Interviewer: The binder covers a largely helical surface of the flagellar FliJ protein from the Bacillus cereus group, where hydrophobic and charged side chains mingle.

The target is: MYKSLQTIIKKELNKKKEVEKQLSELNVKKGEIVDRMQRDIENEKTMIEMFVKHGTMGVLRSQHERIADITELEKISVIVSQKHKEFLMLKQKIEALEEEELRRKKEFEMGIRLQKDREIEELATIRRIRMKKGGI

The starting minibinder is: MEEEDEEEQEEVAKEALELAKELLEALDDDDDEKAERLLRRLAKLAKESGNEGVFRMKDAMSIRIRFRRILA

A model of the two together, with the target as the first chain:
Amino acid sequence: MYKSLQTIIKKELNKKKEVEKQLSELNVKKGEIVDRMQRDIENEKTMIEMFVKHGTMGVLRSQHERIADITELEKISVIVSQKHKEFLMLKQKIEALEEEELRRKKEFEMGIRLQKDREIEELATIRRIRMKKGGI
Amino acid sequence: MEEEDEEEQEEVAKEALELAKELLEALDDDDDEKAERLLRRLAKLAKESGNEGVFRMKDAMSIRIRFRRILA
């Protein structure tokens, strides 16, 4: 039997799945923050006009909340970038392991075929030798 | 007199609004360097005037620049 890499491949696949899950969760949170901030942007034109006319900023969310949102979004973006790089590294590692596994399987199968071919040739040679002796 | 303070605050508000409009135009033109320069001018105006509305406008523009960078 050849030494299989399947256990190692399964371990790396589980790591990749965990990273993928983490990315999905982070992207949901990112989407929620982006949606809130997009609504703030749509209201800014109206708020600027109210500031000019009335001296107030209107009904915008508090500056503290908006600062907290952009700060959190910046942190999430860094983590997402790091996790995406991690995902790509795992994907490349898994692909390399799978290629090596296939190479090992082909070499093992070829070795079996070559041994059978040698056995067939040995038997053919034995028959040829026996026929010459029996002919006399 | 409070009348002088009101005129100064009105001039400060007009200047802040003009800077904010130019900053938004710079963002529309993808001119991040100009947007940053205008933000620095707006921040200076906020500090010199002590005007709370100008500080709020400066913070709003800062948030807009930061958000654009993430979406880029």

How does it sit?

Designer: Its first and third helices lie against that surface. All structures and outcomes here are computed predictions, not measurements. Each design edits the binder of the running best and is compared with it.

Interviewer: Phe67→Met: keep or toss, binding-wise?

Designer: Toss; predicted binding worsens sharply. Phe67, on the third helix, nestles among target Val34, Met37, Gln38, Ile41, Ile70 and Leu73. Methionine yields no reliable pose, suggesting that a flexible chain cannot replace the broad ring.

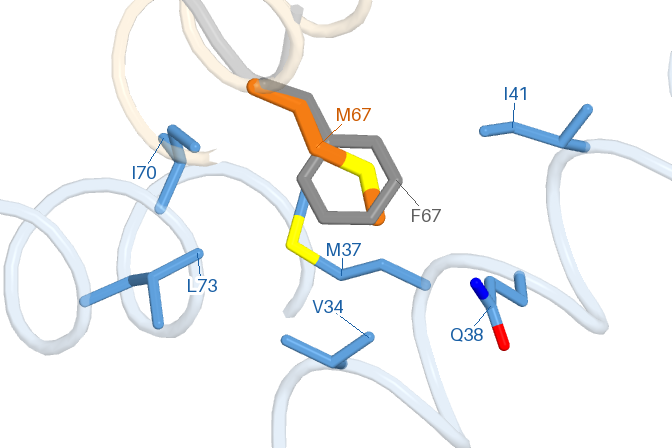
Phe67→Met near target Met37, Ile41 and Leu73, with the old side chain gray, the new one orange and target residues blue. Only one of the repeated predictions is pictured each time, with dashes for its possible hydrogen bonds; the discussion ignores those that don't recur across predictions.

Interviewer: Would Leu39→His + Arg56→Asn + Ile70→Val make the binder better?

Designer: Probably, yes, and it becomes the running best. Binder position 39, on the second helix, stays off the interface. Asn56 only grazes target Gln63, whose backbone the arginine hydrogen-bonded. Val70 keeps isoleucine's contacts with target Leu73 and Glu74, and binder Met57 gains target Ile48. No single edit can take the credit.

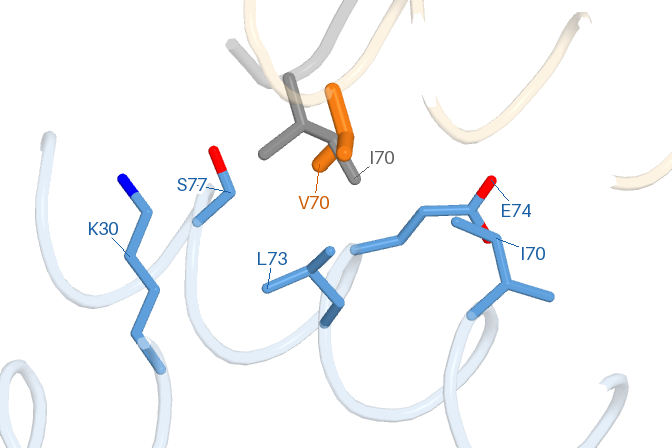
Ile70→Val beside target Leu73 and Glu74.

Interviewer: Does Asn51→Asp + Arg66→Gln + Phe67→Met strengthen the hold on the target?

Designer: No, modelled binding gets much weaker. Binder loop position 51 makes no lasting contact either way. Neutral Gln66 loses arginine's salt bridge to target Glu74 and hydrogen bond to Thr71, while Met67 gives up target Val34, Gln38, Ile41 and Leu73. Either loss could matter.

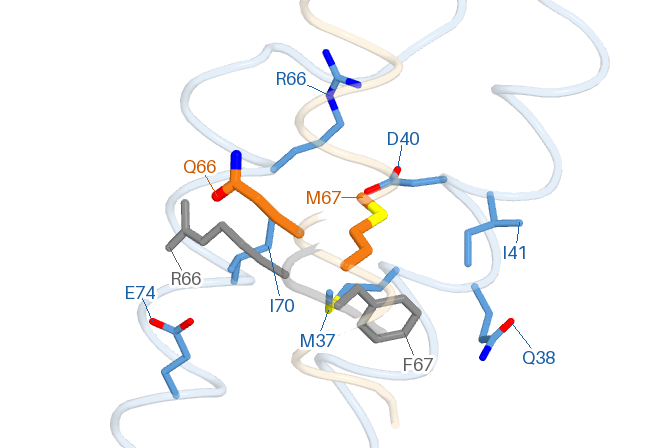
Phe67→Met and Arg66→Gln near target Met37, Ile70 and Glu74.

Interviewer: How does Val70→Met look for binding?

Designer: Poor; predicted binding deteriorates. Methionine meets the same target Leu73 and Glu74, so the contacts don't explain it. A compact, branched side chain may simply fit better.

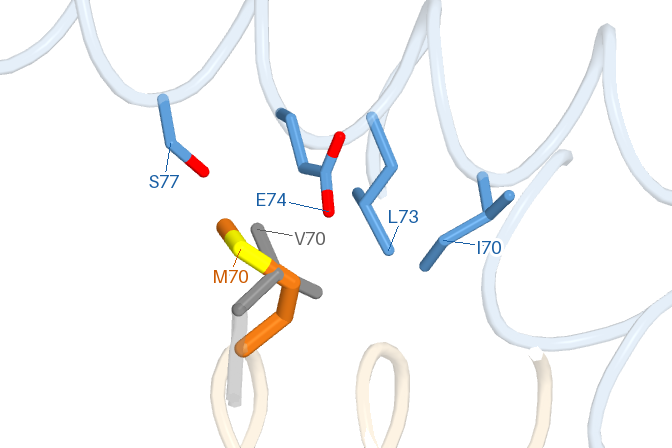
Val70→Met beside target Leu73 and Glu74.

Interviewer: Is binding enhanced by Leu17→Asp?

Designer: No, it is predicted to be essentially unaltered, so leucine stays. On the first helix, aspartate keeps target Val52 but loses Ile48, a contact that seems dispensable here.

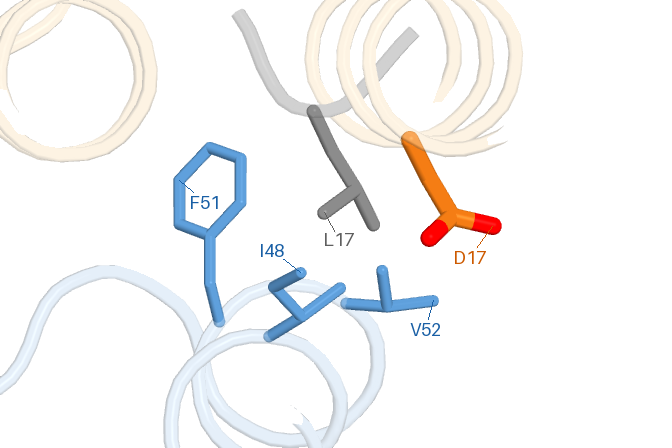
Leu17→Asp near target Ile48, Phe51 and Val52.

Interviewer: Phe67→Asp: keep or toss?

Designer: Toss; computed binding is far worse, with no dependable pose. A small charged group is probably a poor substitute for a ring against target Val34, Met37, Ile41 and Leu73.

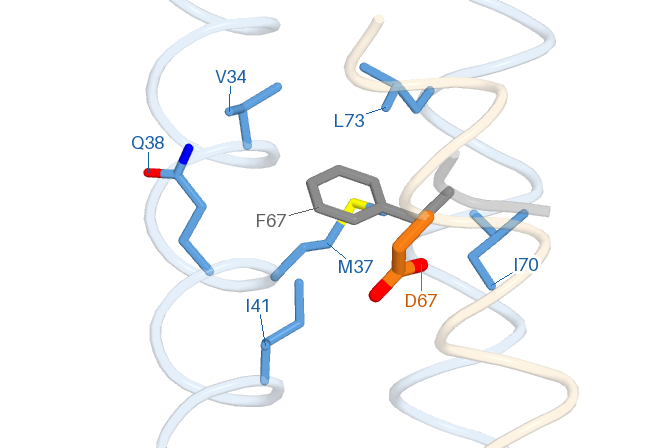
Phe67→Asp near target Val34, Met37, Ile41 and Leu73.

Interviewer: Would Glu4→Leu + Gly53→Leu + Ala60→Gly improve the binder?

Designer: Probably not; it looks far worse, and no convincing pose emerges. Binder Glu4 was off the interface, Gly53 brushed target Met57, and Ala60 brushed target Glu44, Leu60, Gln63 and Arg66. Added bulk at 53 or flexibility at 60 might disturb the third helix.

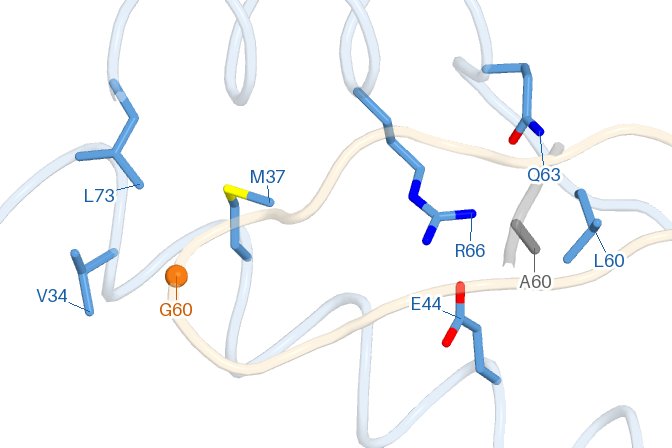
Ala60→Gly laid onto the earlier pose, near target Glu44, Leu60, Gln63 and Arg66.

Interviewer: Does Ala13→Glu + Gly53→Leu + Ala60→Gly strengthen binding?

Designer: No, predicted binding gets much weaker, again without a settled pose. Binder Ala13 had rested on target Phe51, but suspicion falls on the two edits shared with the previous design.

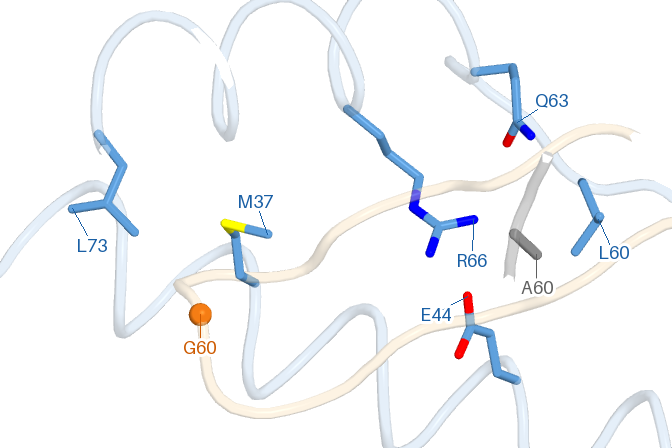
Ala60→Gly placed on the earlier pose, with target Glu44, Leu60 and Gln63.

Interviewer: How does Asn51→Arg look?

Designer: Poor; modelled binding deteriorates. Arginine reaches from the loop to target Met57, which asparagine did not. Binder Ala16 and Ala20 gain target Phe51, and binder Leu23 replaces Leu17 against target Ile48. The first helix seems to shift, perhaps into a poorer fit.

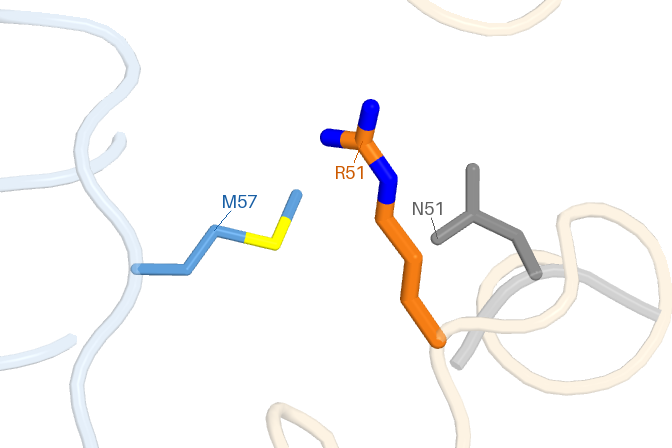
Asn51→Arg beside target Met57, with the old binder laid onto the new pose.

Interviewer: Is binding enhanced by Gly53→Leu + Arg66→Lys + Phe67→Val?

Designer: No, it is predicted to be greatly diminished. Leu53 reaches target Phe51, but Lys66, though still positive, loses the links to target Glu74 and Thr71. Val67 retains only target Met37 and Ile70, and is probably too small to span the patch.

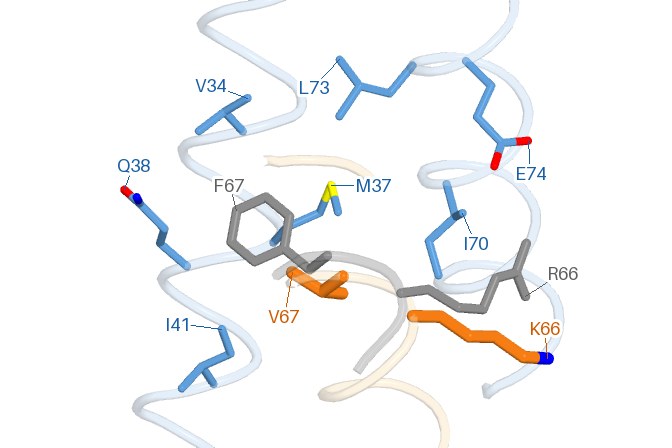
Phe67→Val and Arg66→Lys near target Met37, Ile70 and Glu74.

Interviewer: Val54→Ile + Phe67→Tyr + Val70→Ile: keep or toss?

Designer: Toss; predicted binding worsens. Binder position 54 stays out of contact, and position 70 adds target Ile70. Tyr67 hydrogen-bonds to target Asp40 but leaves Val34, Gln38 and Leu73, while binder Arg66 loses its polar links. The hydroxyl may pull the ring out of place, though the edits aren't separated.

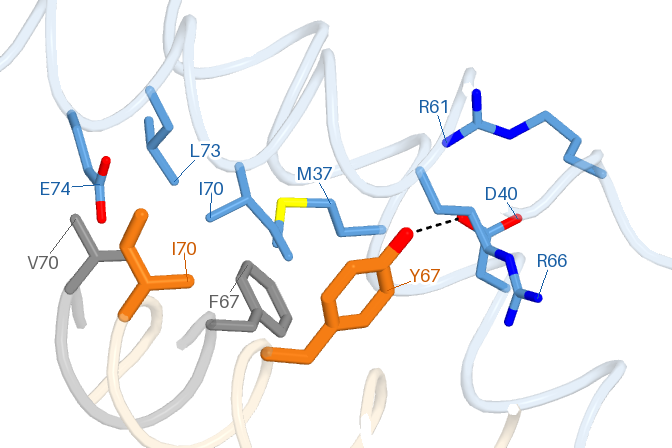
Phe67→Tyr and Val70→Ile near target Met37, Asp40, Ile70 and Leu73.

Interviewer: Would Met57→Phe make the binder better?

Designer: Probably, yes; it becomes the running best. On the third helix, methionine touched target Ile48, whereas phenylalanine also reaches target Phe51, Met57 and Leu60. The ring likely fills this hydrophobic patch more fully. Binder Lys21 and Leu24 also gain contacts, while Leu17 loses target Ile48.

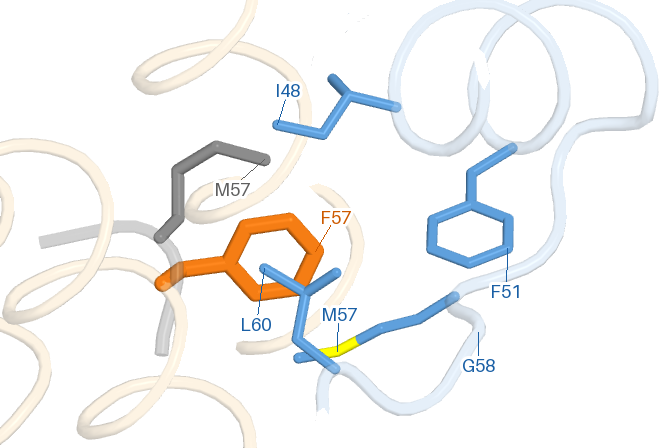
Met57→Phe among target Ile48, Phe51, Met57 and Leu60.

Interviewer: Does Ala60→Gly strengthen the hold?

Designer: No, computed binding gets far weaker, with no trustworthy pose. Alanine now rests on target Gln63. Glycine removes that methyl group and tends to loosen helices, and either effect could be responsible. This edit alone could account for the earlier designs containing it.

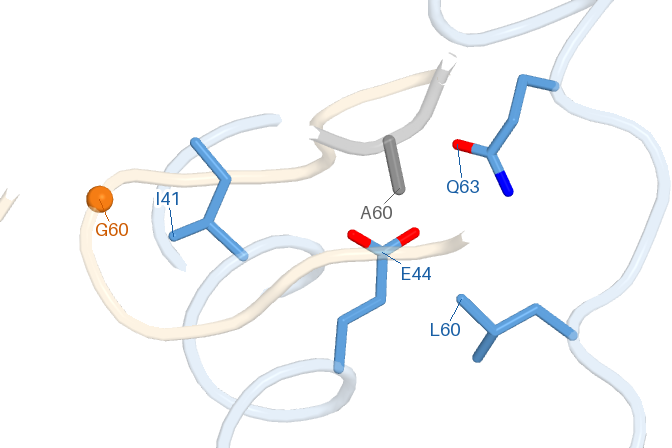
Ala60→Gly laid onto the earlier pose, near target Leu60 and Gln63.

Interviewer: How does Lys14→Leu + Glu18→Arg + Ala60→Gly look?

Designer: Very poor; predicted binding collapses and the pose is uncertain. Binder Lys14 and Glu18 had no lasting target contacts, and replacing them does not make up for glycine at 60.

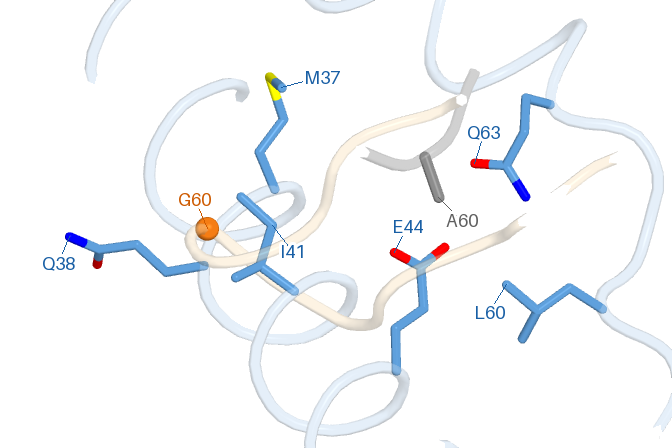
Ala60→Gly set on the earlier pose, with target Glu44, Leu60 and Gln63.

Interviewer: Is binding enhanced by Glu8→Gln + Ala13→Glu + Lys14→Leu?

Designer: Yes, enhanced in the prediction, making this the running best. Along the first helix, position 8 stays off the target, Glu13 touches target Met57 as alanine did, and Leu14 newly skims target Gly55 and Thr56. Binder Leu24 loses target Lys45. These modest changes neither explain the gain nor single out an edit.

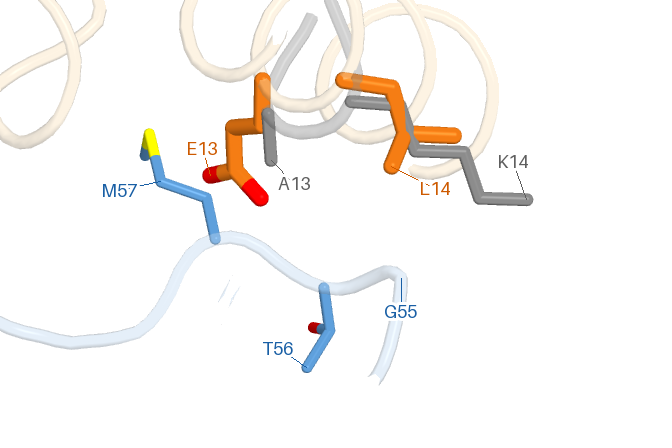
Ala13→Glu and Lys14→Leu beside target Gly55, Thr56 and Met57.

Interviewer: Lys21→Leu + Gly53→Leu + Val54→Ala: keep or toss?

Designer: Toss; modelled binding worsens greatly. Binder position 21 trades target Val52 for Ile48, and positions 53 and 54 both lose target Met57. Binder Glu13, Leu17 and Leu24 shed contacts too, suggesting that this end of the interface loosens.

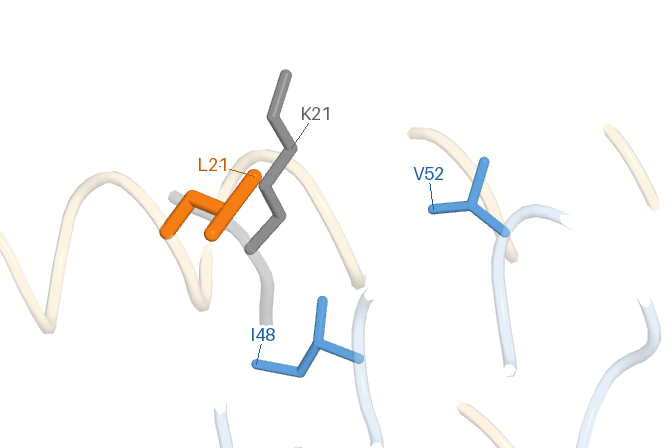
Lys21→Leu near target Ile48 and Val52.

Interviewer: Would Lys21→Leu + Asp59→Asn + Arg64→Ala improve the binder?

Designer: Probably not; it looks unchanged, so the running best stands. Leu21 moves from target Val52 to Lys45 and Glu49, Asn59 leaves target Gln63, and Ala64 loses arginine's hydrogen bond to the target Ile41 backbone. Those contacts seem negotiable, unless the effects cancel. It also points toward positions 53 and 54 as the previous design's trouble.

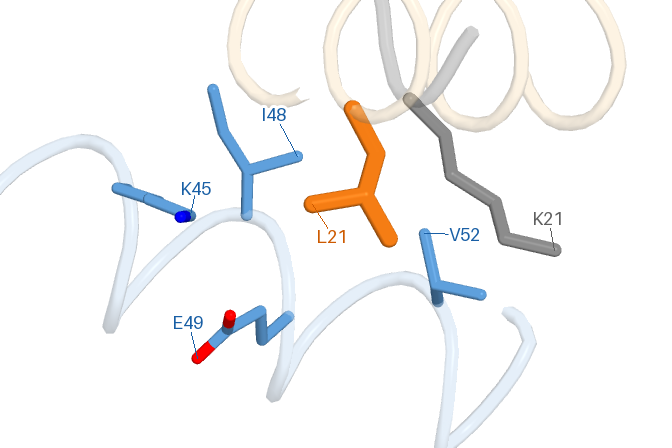
Lys21→Leu near target Lys45, Glu49 and Val52.

Interviewer: Does Leu17→Gly strengthen binding?

Designer: No, predicted binding gets much weaker. Leucine now lies against target Phe51, Val52 and Thr56, while glycine merely grazes the first two, and binder Phe57 loses target Phe51. Since aspartate was tolerated in an earlier design, the cause may be having no side chain, or a looser helix, more than lost hydrophobicity.

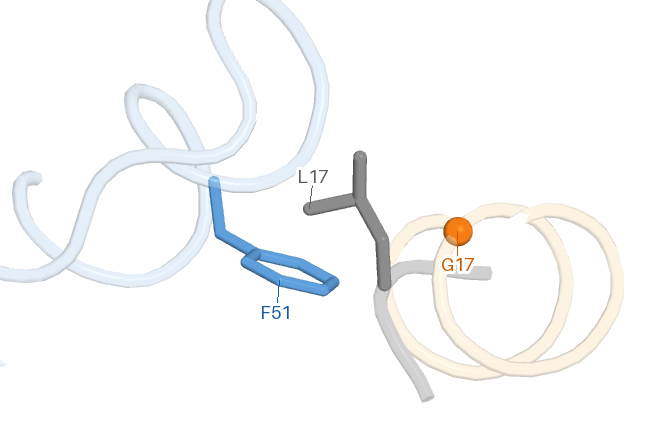
Leu17→Gly beside target Phe51, with the old binder laid onto the new pose.

Interviewer: How does Asp59→Asn look?

Designer: Unremarkable, with predicted binding unchanged, so aspartate stays. Both side chains rest on target Gln63, suggesting that the charge matters little.

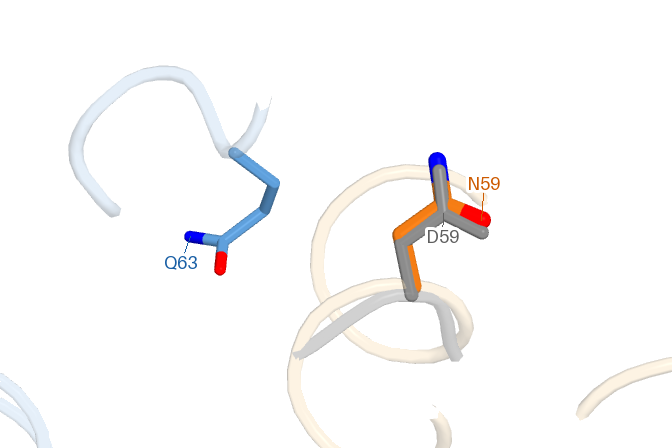
Asp59→Asn beside target Gln63.

Interviewer: Which design comes out best overall?

Designer: The one carrying Glu8→Gln + Ala13→Glu + Lys14→Leu + Leu39→His + Arg56→Asn + Met57→Phe + Ile70→Val. It is predicted to bind far better than the start, with a confidently modelled interface.

Its sequence is: MEEEDEEQQEEVELEALELAKELLEALDDDDDEKAERLHRRLAKLAKESGNEGVFNFKDAMSIRIRFRRVLA

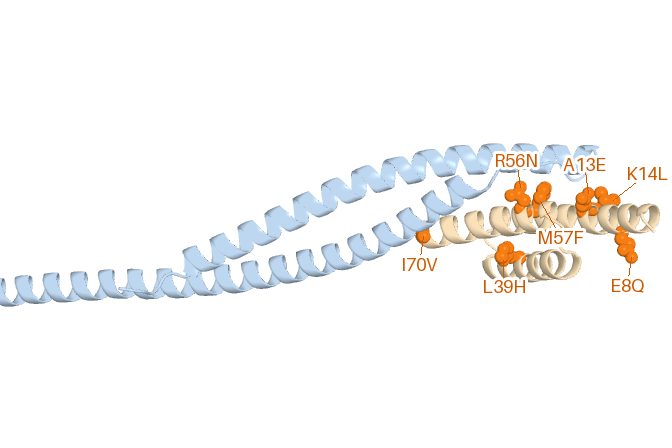
The whole final complex, with the target pale blue, the binder pale orange and side chains that differ from the start as orange spheres.

Interviewer: What does this target want from a binder?

Designer: The predictions favor two phenylalanines on the third helix: Phe67 against the patch around target Val34, Met37, Ile41 and Leu73, and Phe57 against target Phe51, Met57 and Leu60. Between them, they favor keeping Ala60. Compact Val70 suits target Leu73 and Glu74, and binder Arg66 supplies a salt bridge to that glutamate, though its value is never isolated. On the first helix, position 17 seems to need a side chain facing target Val52, while binder positions 21, 59 and 64 appear more forgiving.

The predictions argue against replacing Phe67, against glycine at 17 or 60, and against methionine at 70 or arginine at 51. Leucine at 53 is also suspect, although it only appears alongside other edits.